# Shaping a nanobody against the copper chaperone PCu(A)C

How does a binder grip a surface where glycine- and proline-rich loops adjoin strands bearing methionine, histidine and aromatic side chains? This site on PCu(A)C, a copper chaperone from Sphingomonadales, poses the problem of covering greasy groups without stranding their polar neighbours.

Target sequence: MLKKMRKSHSRQAMLGFLAVLAACDTSPRVEAEDAVITLPALAGRPGAAYFRLETNQAGDRLLRVETDAAGRAELHETMTAGGMAGMAPLASAPFDTDGTLAFTPGGRHAMLFDMKPGFAAGSKAKMTFTFEKAPPLTIVADVRGPGQGSADHQGH

Starting nanobody: QLQLVESGGGLVQAGGSLRLSCTASGSAFEMGWFRQGPGKEREFVASIYVSLGITYYADSVKGRFTISRDNAKNTLYLQMNSLKSEDTAVYYCAASTDPDISPDFNHWGKGTRVTVSS

Co-folded model of the target and the binder:
Amino acid sequence: MLKKMRKSHSRQAMLGFLAVLAACDTSPRVEAEDAVITLPALAGRPGAAYFRLETNQAGDRLLRVETDAAGRAELHETMTAGGMAGMAPLASAPFDTDGTLAFTPGGRHAMLFDMKPGFAAGSKAKMTFTFEKAPPLTIVADVRGPGQGSADHQGH
Amino acid sequence: QLQLVESGGGLVQAGGSLRLSCTASGSAFEMGWFRQGPGKEREFVASIYVSLGITYYADSVKGRFTISRDNAKNTLYLQMNSLKSEDTAVYYCAASTDPDISPDFNHWGKGTRVTVSS
């Protein structure tokens, strides 16, 4: 798994080394880290998907998320302005200029509607990511109980 | 801390209507109504994702109750129509300030009593 290796390498070495590697690597590639599906606390309510993506395709964007654990997914972002909390739909989510894209509580998320039976906490589900430029990516996500999203989030 | 104050409870005859209100002292990502009847555990009634406007209802109230919100007044409503004796309960306003989509509700009002008489 590349999550901590890409972020836990030296920031200075990673930035310089990634620029050189990007110039030499022509294969389109997206990798996913920390992919989790959080079950709703109450039956019938939506679940959530959180993940981190990394790409070598400059200017790419995430268009859609799908999973066998839900009927459909919508991309949303959390907004906080003037002390007001809110969520807004996203048609797409661009990768940052360093090639990263994070969906975490308090930021962006995939809202999962019509959660399907058979996906209890501790089980696995498939997630498929569709991009503007890169080929689709399918991975296995961990299914967790309510309030068990990313382990990296504190004080929320 | 976010504070929630319910109002609008009272005595009503079966088949009647009531509207409950809940004023919040701050913002939340999700708000909802729960109720607790005599000798029963607290149960979910309805919720709304505040900015998205997406709503959910318990099966027992679907088609009879409508959750709504006045964003300018920071006030949550529960319109209760076609009331039945089994709707008798203390109704609690609840909110989540957790940005996680699937949160536990972490703020609760003190409740307002609804009694439906036959």

All structures and binding changes here are computed, and none is confirmed by measurement. Numbering runs sequentially along each chain, not by an antibody scheme. Every swap is made in the binder, on the running best.

## 1. L52G

Does L52G tend to improve or spoil binding?

Prediction: It spoils it badly. Binder L52 rests against target H76, M87 and M111, whereas the glycine mutant cannot be placed reliably. Removing the side chain probably costs a hydrophobic anchor.

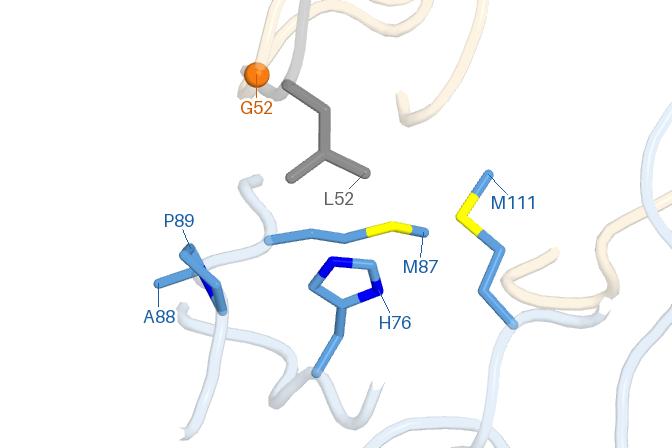
L52G laid onto the earlier design's pose, with the old side chain gray, the new residue orange, and target residues including H76, M87 and M111 blue. The close-ups each come from a single predicted structure, whose polar contacts are dashed; the description keeps to bonds found in a majority of the models.

## 2. L52M

How should L52M compare with the running best?

Prediction: Binding is likely much impaired. Again no trustworthy pose emerges. Methionine is greasy too, so the patch at target H76, M87 and M111 may need leucine's branched shape. L52 stays.

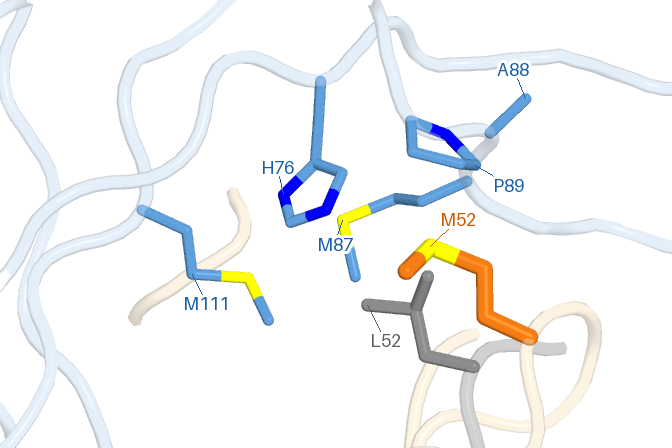
L52M beside target H76, M87 and M111.

## 3. I54L/S102T

Would I54L/S102T disrupt binding?

Prediction: No, it enhances binding, and both swaps carry forward. Binder residue 54 meets target F113 either way. S102 touches only target P40, while T102 also reaches T38, L39 and G47 and hydrogen-bonds to T38 and the G147 backbone. Threonine's methyl may help seat its hydroxyl, though neither swap is tested alone.

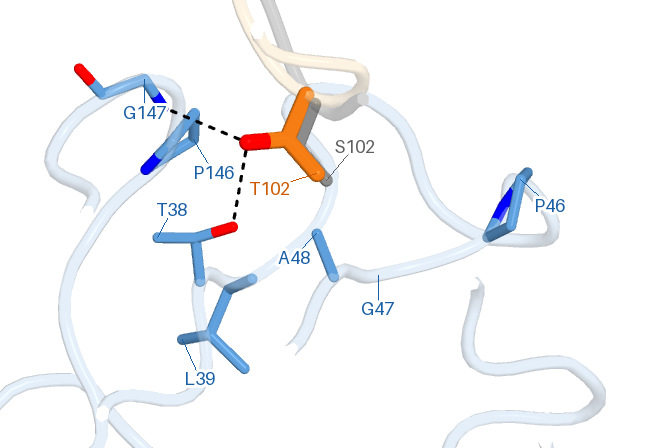
S102T among target T38, L39, G47 and G147.

## 4. P103A

Does P103A help or harm binding?

Prediction: It helps, and joins the running best. Proline grazes target A41, R45 and G147, and alanine only skims P146 and G147. Elsewhere, binder F34, Y49 and P99 gain contact with target L42, M87 and P105, respectively. Releasing proline's backbone constraint may let the loop settle.

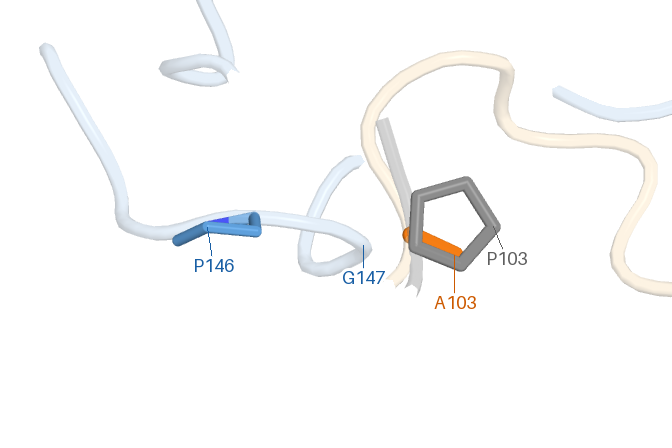
P103A near target P146 and G147.

## 5. D104P

What is the expected outcome of D104P?

Prediction: Binding is likely comparable, and D104 stays. Aspartate lies against target A41, which proline merely brushes. The charge here seems to contribute little.

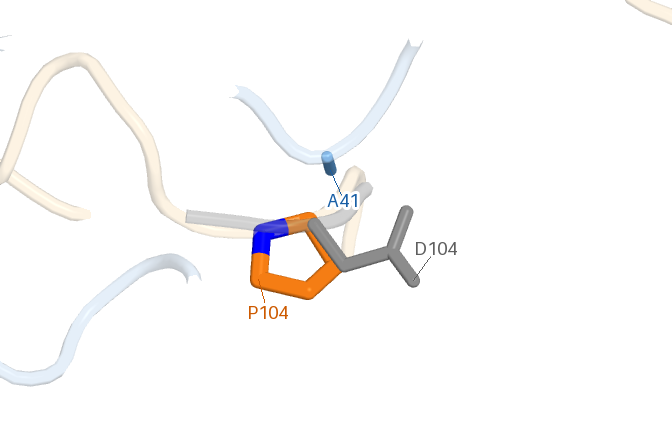
D104P next to target A41.

## 6. Y49F

Would Y49F disturb binding?

Prediction: No, binding looks undisturbed, though Y49 is retained. Phenylalanine keeps target P46 and M87 but gives up M111 and the hydrogen bond to R45, suggesting that the ring matters more than its hydroxyl.

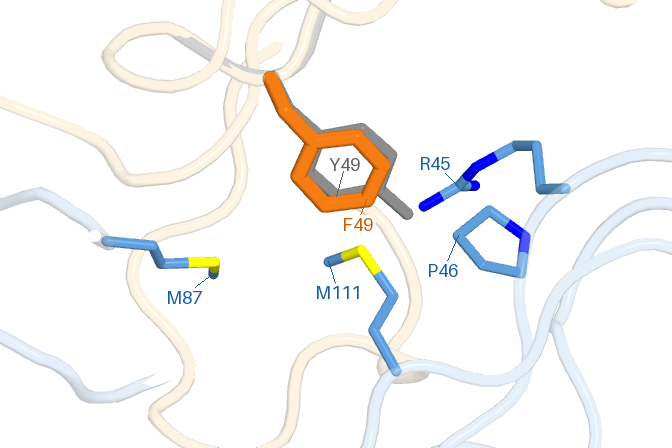
Y49F with target R45, P46, M87 and M111.

## 7. D100Q

Does D100Q tend to improve or spoil binding?

Prediction: It seems to do neither, so D100 stays. Aspartate hydrogen-bonds to target T38, Y50 and the G149 backbone, while glutamine simply leans on P105 and G147. The contacts do not explain why losing those bonds costs so little.

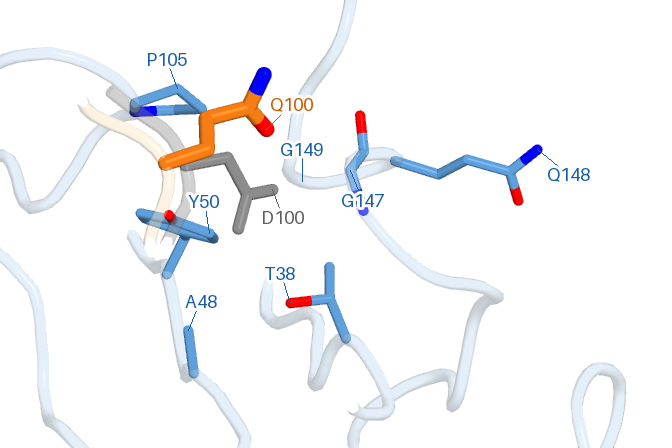
D100Q amid target T38, Y50, P105 and G147.

## 8. F29D/T102R

How should F29D/T102R fare against the running best?

Prediction: Binding is likely far weaker, and both swaps are dropped. Binder F29 covers target T78, A85, G86 and M87, a stretch that aspartate hardly reaches. R102 loses threonine's hydrogen bonds to target T38 and G147, though its backbone bonds to A41. Charged groups are costly to bury, and either swap could be responsible.

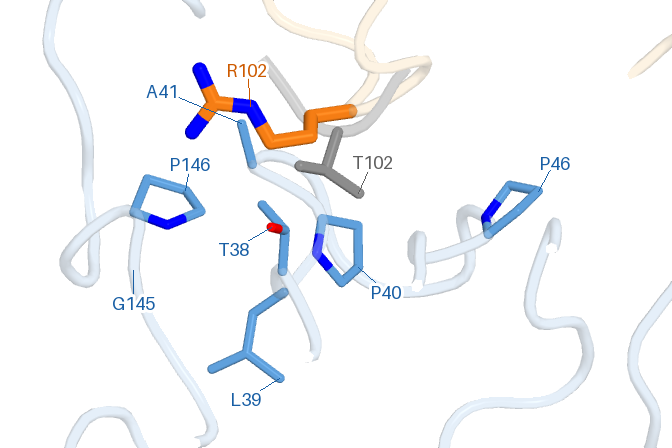
T102R beside target T38, L39, P40 and A41.

## 9. F29Y

Would F29Y disrupt binding?

Prediction: No, binding looks much the same, and F29 remains. Tyrosine loses target G86 but still covers T78, A85 and M87, so the shared ring apparently does the same job.

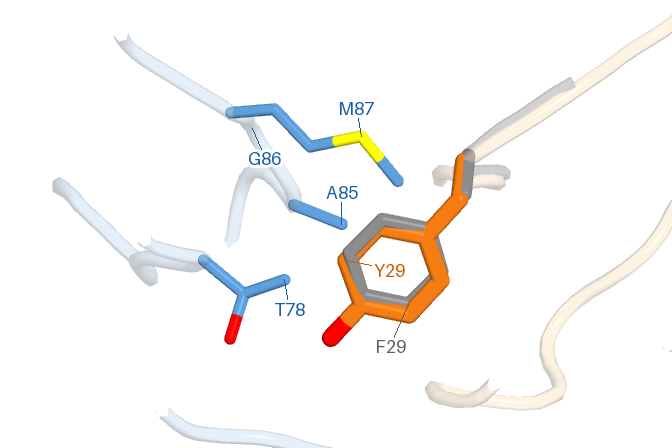
F29Y against target T78, A85, G86 and M87.

## 10. L54W

Does L54W strengthen or weaken binding?

Prediction: It weakens it, so L54 stays. Tryptophan keeps leucine's contacts with target M111 and F113 and adds H76. However, binder Y49 loses target M111, and binder F34 loses target L42. The bulky ring may shift the surrounding fit.

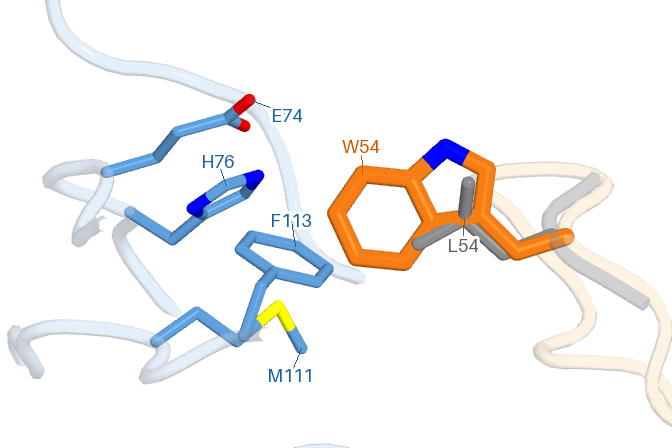
L54W near target H76, M111 and F113.

## 11. A28Q

What should A28Q do to binding?

Prediction: Probably little, and it is not kept. Both side chains only graze target A85, consistent with a peripheral position. A few contacts vanish elsewhere, including binder F105 with target R45, at no evident cost.

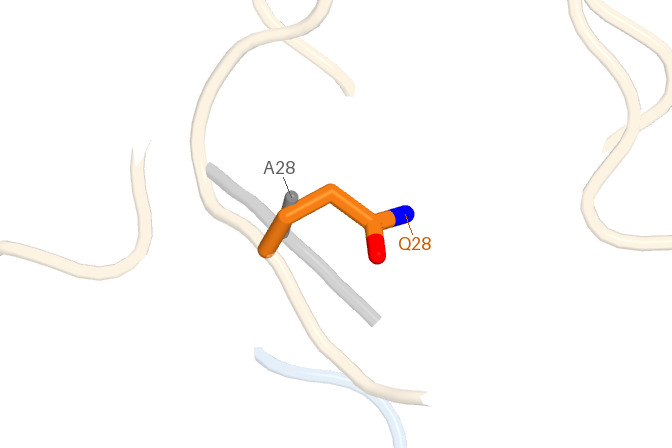
A28Q, with no target residue close enough to draw.

## 12. I101F

Would I101F disturb binding?

Prediction: No, it improves binding, and this mutant becomes the running best. Phenylalanine retains isoleucine's contacts with target A48, M87, H109 and M111 and extends to P46 and G47. The broad ring plausibly fills the space between loop and strands more fully, although a few contacts elsewhere are lost.

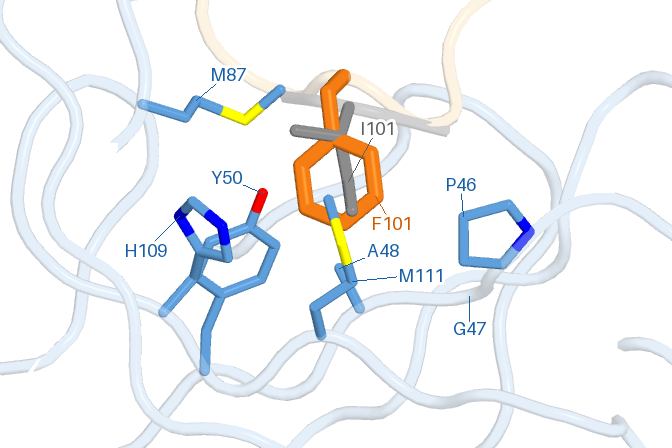
I101F among target P46, G47, A48, M87, H109 and M111.

## 13. S27F/L52F

Does S27F/L52F help or harm binding?

Prediction: It harms it greatly and is set aside. Binder F27 presses on target A85, which serine only skims, and F52 keeps leucine's partners, target H76, M87 and M111. Yet binder F29 loses target A85 and G86, and binder Y49 loses target M87. Either new ring might crowd its neighbours.

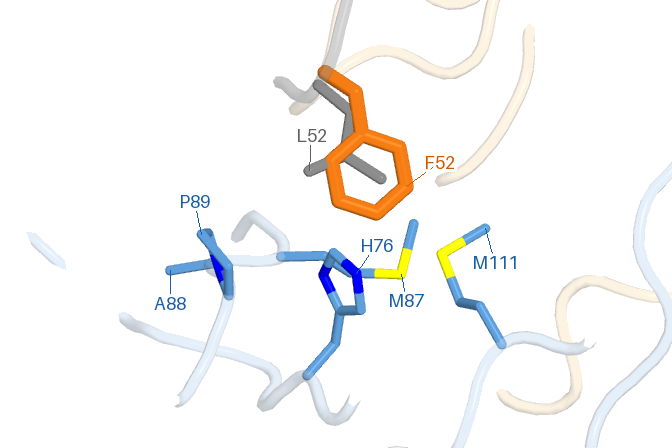
L52F facing target H76, M87 and M111.

## 14. L52V/Y56N

What is the expected outcome of L52V/Y56N?

Prediction: Binding is likely severely impaired, so neither swap stays. Valine reaches target M87 but no longer H76 or M111. Binder Y56 lies along target G44, R45 and P46, a loop that asparagine scarcely meets. Both smaller side chains surrender packing, and their shares of the loss cannot be separated.

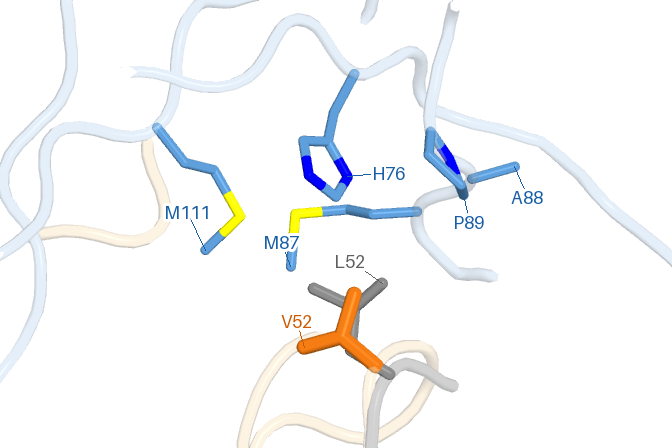
L52V with target H76, M87 and M111.

## 15. F29L

Would F29L disrupt binding?

Prediction: No, binding looks comparable, and the running best stands. Leucine preserves the contacts with target T78, A85 and G86 and adds M87. Hydrophobic bulk seems sufficient here, even without a ring.

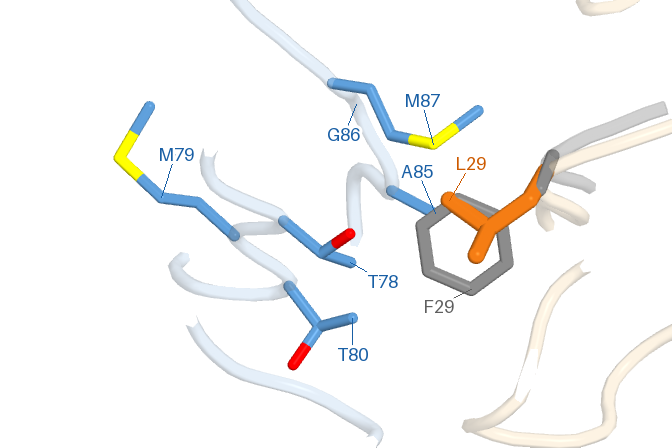
F29L alongside target T78, A85, G86 and M87.

## 16. F101V/T102F

Does F101V/T102F tend to improve or spoil binding?

Prediction: It spoils it badly and is discarded. Of binder F101's partners, valine keeps only target M87 and H109. F102 lacks threonine's hydrogen bonds to target T38, A41 and G147, and binder D100 also loses its bond to T38. An underfilled position 101, an overfilled 102, or both could explain this.

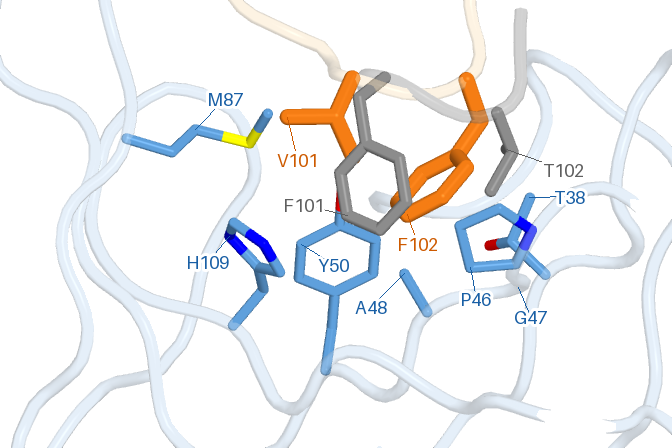
F101V/T102F near target T38, A48, M87 and H109.

## 17. D100W/T102S

How should D100W/T102S compare with the running best?

Prediction: Binding is likely far poorer, and neither swap is adopted. Tryptophan still touches target T38, Y50 and P105 but forfeits aspartate's hydrogen bonds. Serine trades threonine's bonds to target T38 and G147 for one to the P46 backbone, and packs less widely. Disturbing both polar residues may be too costly, or tryptophan may be too large.

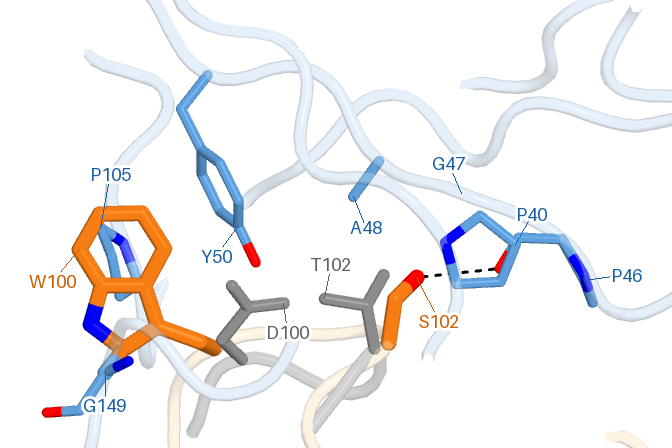
D100W/T102S amid target P40, P46, Y50 and P105.

## Which design comes out ahead?

The overall best is mutant 12, carrying I54L/I101F/T102 in place of the starting I54, I101 and S102, together with P103A. It is predicted to bind far better than the starting nanobody, with a confidently modelled interface.

Final sequence: QLQLVESGGGLVQAGGSLRLSCTASGSAFEMGWFRQGPGKEREFVASIYVSLGLTYYADSVKGRFTISRDNAKNTLYLQMNSLKSEDTAVYYCAASTDPDFTADFNHWGKGTRVTVSS

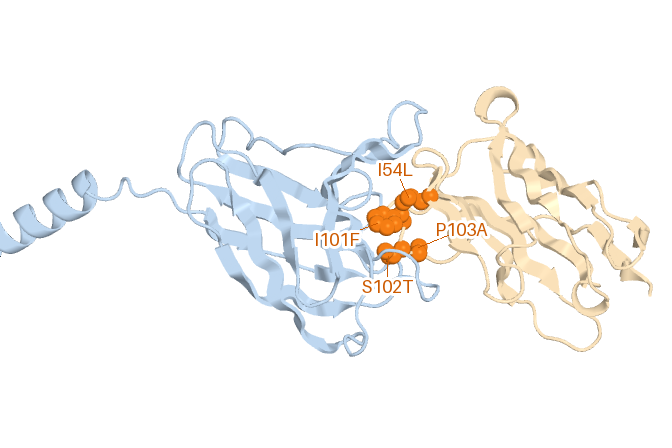
The final complex, with the target pale blue, the binder pale orange and the side chains changed by I54L/I101F/S102T/P103A as orange spheres.

## What does this target want from a binder?

The predictions favor a closely fitted hydrophobic centre, with binder L52 and F101 sharing target M87 and M111. Around it, they favor leucine at binder position 54 against target F113, a ring at binder 49, and leucine or an aromatic residue at binder 29. Binder Y56 covers the target's G44 to P46 loop, and binder E30 forms a salt bridge with target R45.

At the polar edge, they favor threonine at binder 102, bonding to target T38 and the G147 backbone, followed by alanine rather than proline. Binder D100 adds hydrogen bonds, although glutamine does about as well.

Avoid replacing binder L52 or putting tryptophan at 54. Charge at 29 or 102, smaller residues at 56 or 101, and large rings at 27, 100 or 102 also look risky, though that evidence comes only from paired swaps.